# A nanobody against a YlbF family regulator

A cysteine, the only one in the target, lay on a helix between a leucine and an arginine at the site where a nanobody was modelled. The target was a YlbF family regulator from Eubacteriales, or possibly one domain of it, and the site was mostly helical, with a short loop at one edge.

Target sequence: MDRIIEKNLEALVYAVKNSQEYAEYQRIRELVHADPEKEKAIHEFRRRNFELHMRRDVDLFTETDRLEREFAPLRAEPYVNEYLAAELAVCRMVQHINYRLMEEIEFDLGFE

Starting nanobody: EVQLVESGGGLVQAGESLRLSCAASGSLFFILLTGWYRQPPGKQREGVAAITIDGRIKYAESVKGRFAISKANAKNTVYLQMNSLRPEDTAVYYCKVYEMYFSYWGQGTQVTVSS

All structures and binding outcomes here were computed, not measured. Residues are numbered sequentially along each chain, without an antibody numbering scheme. Each step edited the working design, meaning the best nanobody so far, and was compared with it. Edited residues always belong to the binder.

## CDR3 and the helix around the target's Cys91

With leucine installed in place of Glu99, the nanobody was predicted to be an inferior binder. The glutamate had rested against the target's Leu88 and formed a salt bridge with its Arg92. Leucine touched both but could not pair with the charge, and the binder's Phe29 and Tyr104 also lost hold of Arg92. The acid probably helped organize this patch, and it was kept.

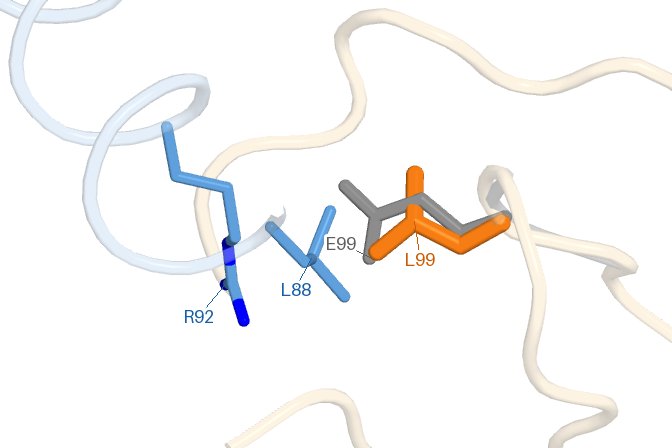
Leucine in place of Glu99, with the old side chain gray, the new one orange and the target's Leu88 and Arg92 blue. Dashes in these pictures mark polar contacts in a single prediction; the description keeps to bonds found in a majority of the models.

The next variant carried phenylalanine in place of Tyr98 and histidine in place of Phe102, and in the model it bound far worse than the working design. Tyr98 had hydrogen-bonded to the target's Asn49, while Phe102 had covered the target's nonpolar Leu84, Ala85 and Leu88. The variant could not be placed reliably. Either the missing hydroxyl or the more polar ring might have been responsible.

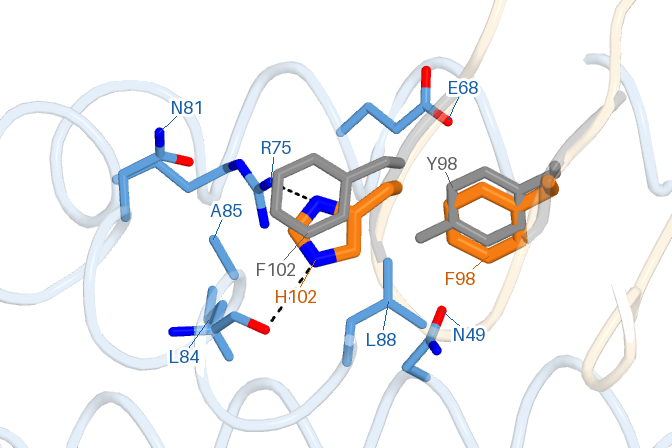
Phenylalanine in place of Tyr98 and histidine in place of Phe102, with the target's Asn49, Leu84, Ala85 and Leu88.

Per the model, aspartate in place of Phe102 together with leucine in place of Tyr104 probably impaired recognition severely. Again no dependable complex emerged. Burying a charge against leucines is generally costly, and leucine could not reproduce the hydrogen bond from Tyr104 to the target's Arg92, but the two effects could not be separated.

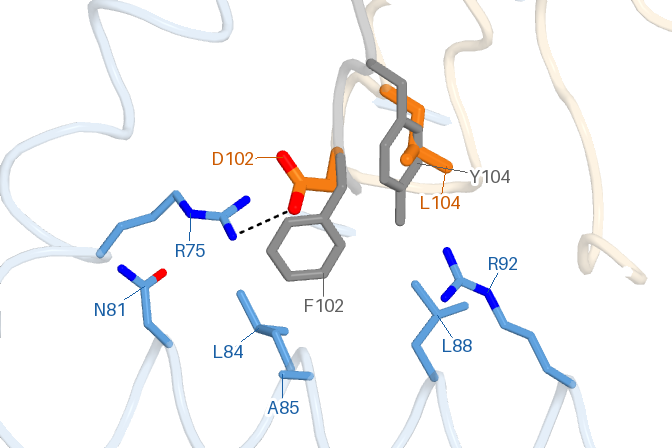
Aspartate in place of Phe102 and leucine in place of Tyr104, with the target's Leu84, Leu88 and Arg92.

## CDR1 and CDR2 on the flanks

For glycine in place of Ser27 and lysine in place of Arg56, the model expected binding to fall. Ser27 had made a backbone hydrogen bond with the target's Arg92, and the binder's Arg56 had bonded to the backbone of the target's His53 and Arg55. Both replacements only grazed the target. Glycine may have loosened CDR1, and lysine offers fewer hydrogen-bond donors than arginine.

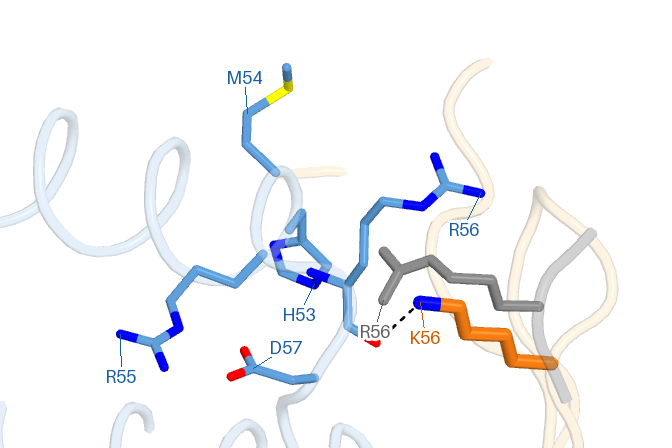
Lysine in place of the binder's Arg56, beside the target's stretch from His53 to Asp57.

The mutant with arginine in place of Phe29 and glycine in place of Leu32 was expected to bind less avidly than the working design. Phe29 had lain across the target's Arg92, Gln95 and His96, and Leu32 against its His53. Neither new residue kept a stable contact. Arginine may have been repelled by Arg92, while glycine had no side chain to offer.

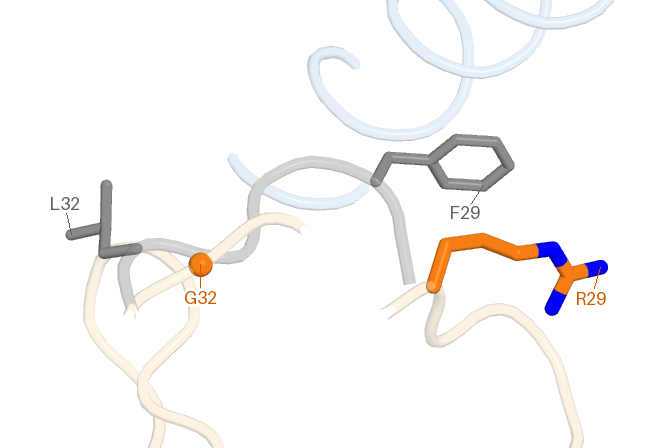
Arginine in place of Phe29 and glycine in place of Leu32, with the old binder laid onto the new pose and no target residue near enough to draw.

## The CDR3 tip and the neighboring CDR1

Asparagine in place of Met100 made a far inferior binder in the prediction. Methionine had nestled against the target's Glu87, Leu88 and Cys91, with its backbone bonded to the target's Asn49. With asparagine, the model found no trustworthy arrangement. Because this edit came alone, it suggested that a short polar side chain was a poor match for this largely nonpolar spot.

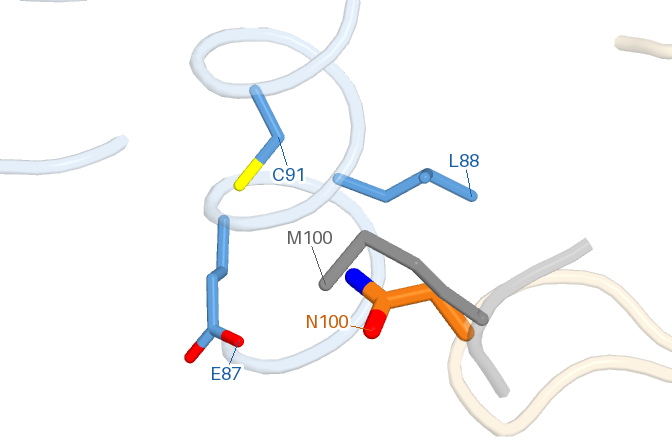
Asparagine in place of Met100, with the target's Glu87, Leu88 and Cys91.

Next to the working design, the variant with phenylalanine in place of Met100 bound worse in the model. The ring kept methionine's contacts, although the binder's Glu99 slipped off the target's Leu88 and its Phe30 gained contacts nearby. These shifts did not clearly explain the loss. Nonpolar character probably accounted for the milder penalty than with asparagine, while methionine's flexible chain may have fitted best.

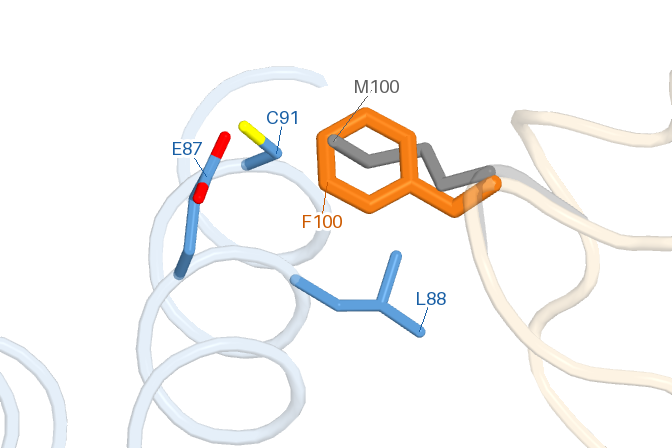
Phenylalanine in place of Met100, with the target's Glu87, Leu88 and Cys91.

Isoleucine in place of Leu32, combined with leucine in place of Tyr104, probably weakened recognition, according to the model. Isoleucine still met the target's His53, but Leu104 hardly reached the target's Arg92, to which tyrosine had hydrogen-bonded. The binder's Tyr98 also lost touch with His53. The missing hydrogen bond was a plausible cause, though isoleucine's different branching could have contributed.

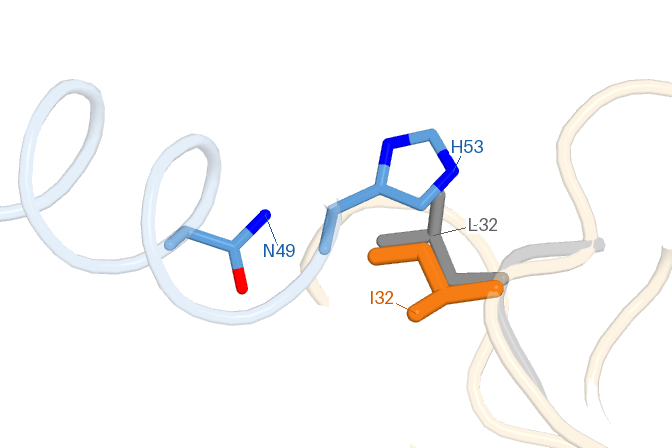
Isoleucine in place of Leu32, with the target's Asn49 and His53.

With tyrosine in place of Phe29 and methionine in place of Thr34, the model expected binding to hold about level. Tyrosine preserved the ring's contacts with the target's Arg92, Gln95 and His96 and added a hydrogen bond to His96. Position 34 had no lasting contact before or after. The extra bond brought no evident net gain, and the pair was not carried forward.

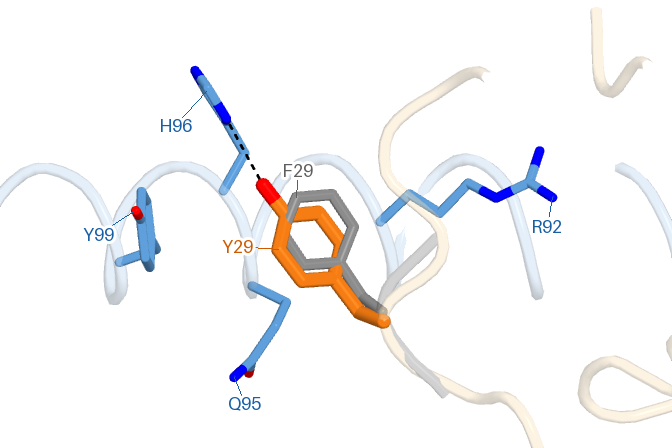
Tyrosine in place of Phe29, with the target's Arg92, Gln95, His96 and Tyr99.

## The target's stretch from Phe45 to Phe61

The mutant with aspartate in place of Arg56 and valine in place of Tyr101 was predicted to bind about as avidly as the working design. Aspartate gave up the backbone hydrogen bonds but turned a like-charge encounter with the target's own Arg56 into a salt bridge. Valine still touched the target's Phe45, Arg46 and Leu84, without tyrosine's hydrogen bonds to Arg46 and Glu87. A gain may have offset a loss, and the starting sequence remained the working design.

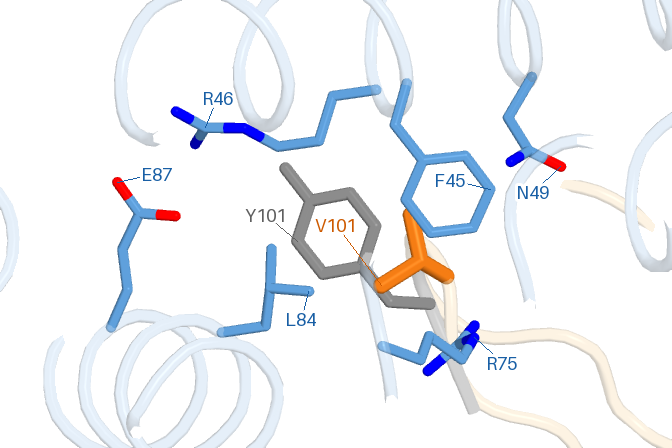
Valine in place of Tyr101, with the target's Phe45, Arg46, Leu84 and Glu87.

With valine in place of Thr52 and lysine in place of Tyr98, the nanobody was predicted to be a superior binder. Threonine had only brushed the target's Leu60, whereas valine settled against its His53. Lysine retained tyrosine's hydrogen bond to the target's Asn49 and its contact with His53. Added nonpolar contact may have helped, as may a positive charge near the target's Glu68, though neither edit was tested alone. Both entered the working design.

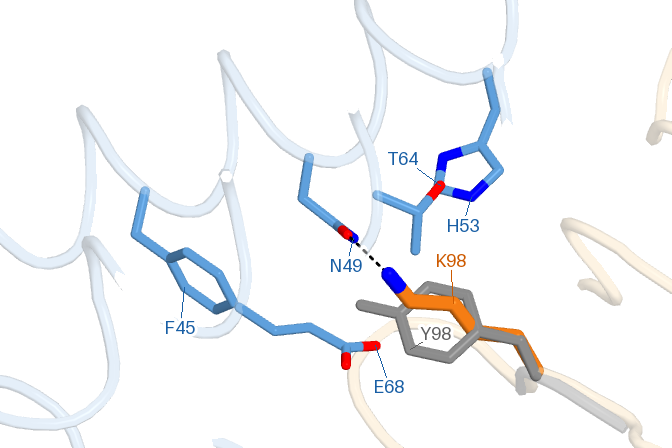
Lysine in place of Tyr98, with the target's Asn49, His53 and Glu68.

The variant with tryptophan in place of Leu32 and tyrosine in place of Phe102 bound far worse in the model than this new working design. Leu32 had been lying against the target's Phe50 and His53, and Phe102 on the target's Leu84, Ala85 and Leu88. No credible pose remained. Both edits added bulk, so crowding at either spot was a reasonable guess.

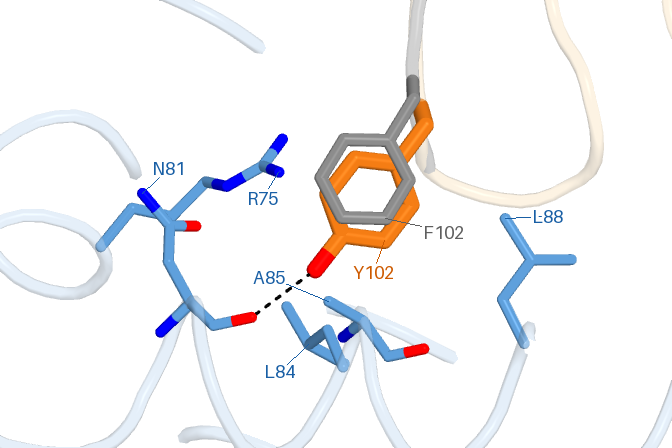
Tyrosine in place of Phe102, with the target's Leu84, Ala85 and Leu88.

Per the model, tyrosine in place of Lys58 probably enhanced recognition. In the working design, lysine had merely skimmed the target's Val58, Leu60 and Phe61. Tyrosine leaned on Leu60 and hydrogen-bonded to the backbone of the target's Arg55. The binder's Val52 shifted from His53 to Leu60, and its Arg56 gained a bond to the backbone of the target's Met54. A ring with a polar tip seemed to suit this mix of nonpolar surface and exposed backbone, and the edit was kept.

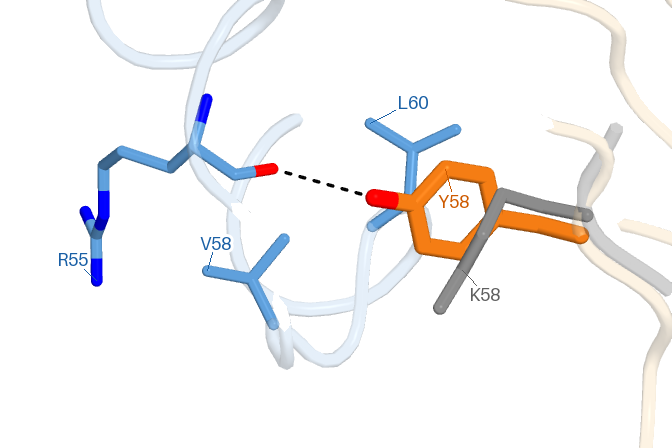
Tyrosine in place of Lys58, with the target's Arg55, Val58 and Leu60.

## The CDR3 aromatics and their surroundings

For phenylalanine in place of Tyr59 and leucine in place of Phe102, the model expected binding to fall sharply. Position 59 stayed at the margin of the target's Phe61, and leucine reached the same Leu84, Ala85 and Leu88 as the ring had. Elsewhere, some contacts were lost, including those with the target's Phe50 and Met54, and others gained. The contacts did not explain so large a drop, although leucine may have covered the patch less fully.

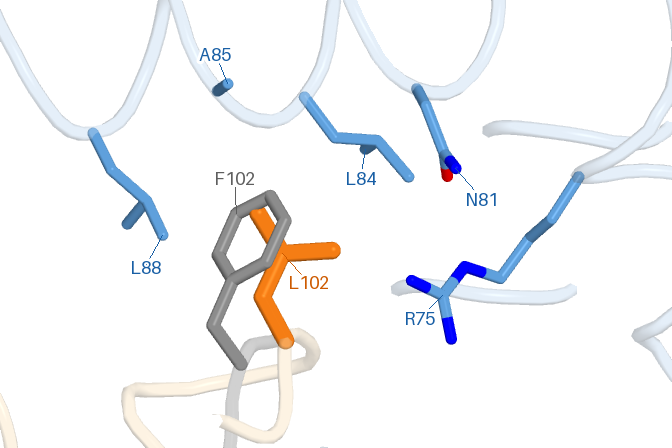
Leucine in place of Phe102, with the target's Leu84, Ala85 and Leu88.

The mutant with tryptophan in place of Tyr101 and threonine in place of Ser103 was expected to bind far less avidly than the working design. Threonine gained a hydrogen bond to the target's Glu68, which serine had scarcely reached. Tryptophan lost tyrosine's bonds to the target's Arg46 and Glu87 and its contact with Phe50. Valine had also lacked those bonds in a pair that held level, so the larger ring's fit may have mattered too.

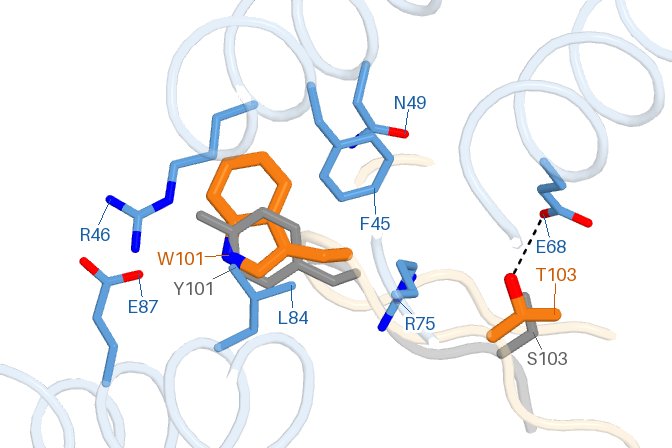
Tryptophan in place of Tyr101 and threonine in place of Ser103, with the target's Arg46, Glu68 and Glu87.

With tyrosine in place of Phe29 and asparagine in place of Ser103, the model predicted a superior binder. The ring left the target's Leu88 and Cys91, kept Arg92 and Gln95, reached Tyr99 and hydrogen-bonded to His96. Asparagine, longer than serine, bonded to the target's Glu68. Each bond had appeared earlier in a pair that brought no gain, so neither edit could take sole credit. Both joined the working design.

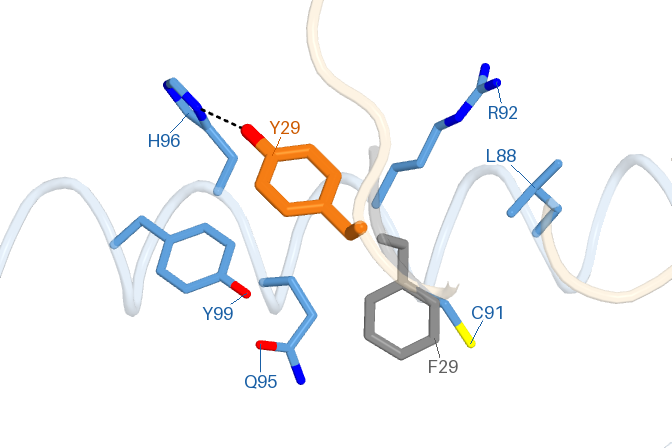
Tyrosine in place of Phe29, with the target's helix from Leu88 to Tyr99.

Next to that design, the variant with asparagine in place of Lys96 and aspartate in place of Tyr101 bound far worse in the model. Position 96 lost its faint contact with the target's Thr64 and Glu68. Aspartate formed a salt bridge with the target's Arg46 but sat near the like-charged Glu87 and no longer reached Phe50. The binder's Lys98 also let go of Asn49 and His53. Repulsion and lost packing may have outweighed the new bridge.

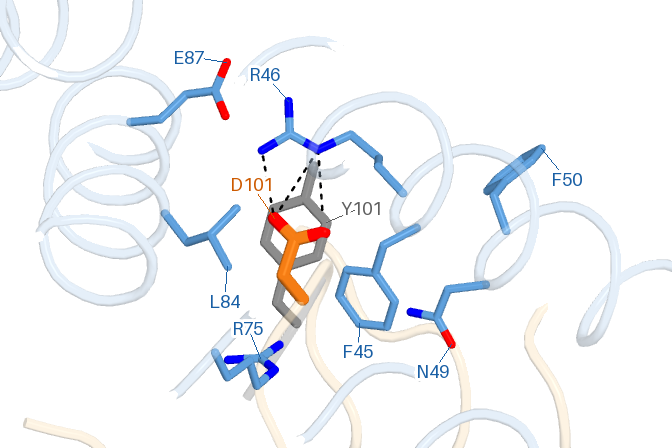
Aspartate in place of Tyr101, with the target's Arg46, Phe50 and Glu87.

Leucine in place of Ala50 together with leucine in place of Phe102 probably impaired recognition greatly, per the model. Leu50 added the target's Leu60 to alanine's contact with Phe61, but the binder's Leu33 lost Leu60, and its Arg56 and Tyr58 each lost a bond to the target's backbone. Leu102 kept only the target's Leu88, leaving Leu84 and Ala85. Crowding near CDR2, poorer coverage by CDR3, or both could have been the cause.

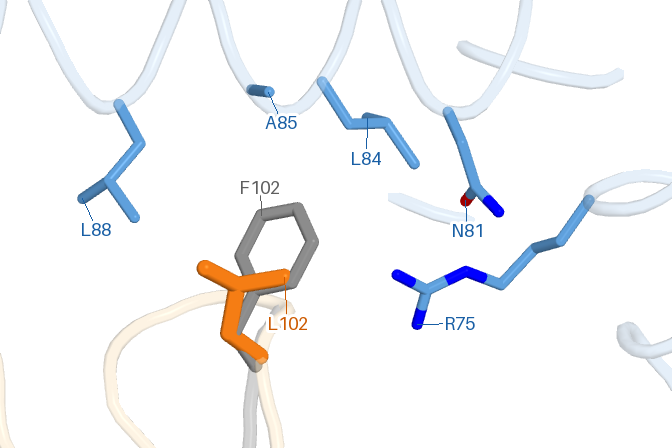
Leucine in place of Phe102, with the target's Leu84, Ala85 and Leu88.

## What the target wanted

The best design carried tyrosine in place of Phe29, valine in place of Thr52, tyrosine in place of Lys58, lysine in place of Tyr98 and asparagine in place of Ser103. It was predicted to bind far better than the starting nanobody, with a confidently modelled interface.

Final nanobody: EVQLVESGGGLVQAGESLRLSCAASGSLYFILLTGWYRQPPGKQREGVAAIVIDGRIYYAESVKGRFAISKANAKNTVYLQMNSLRPEDTAVYYCKVKEMYFNYWGQGTQVTVSS

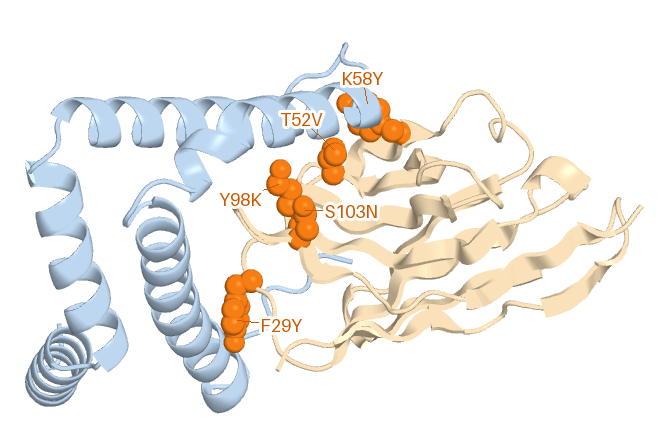
The final complex, with the target pale blue, the binder pale orange and the side chains that differ from the start as orange spheres.

The predictions favored an interface centered on CDR3. They called for an acid at binder position 99 facing the target's Arg92, a flexible nonpolar methionine at 100 against Leu88 and Cys91, and phenylalanine at 102 over Leu84, Ala85 and Leu88. Every variant that replaced Phe102 fared far worse, although each also carried another edit. Tyrosine suited position 101, between the target's Arg46 and Glu87, and position 104, beside its Arg92.

Around that core, the predictions favored an aromatic residue at 29 along the target's helix, leucine at 32, and valine at 52 and tyrosine at 58 against the target's Leu60. Hydrogen-bond donors served well at 56 for the target's backbone and at 98 and 103 for its Asn49 and Glu68, with Lys98 also forming a salt bridge to Glu68.

The model argued most directly against removing the charge at 99 or putting a short polar group or rigid ring at 100. Paired edits also cautioned against tryptophan or aspartate at 101 and extra bulk at 32 or 50.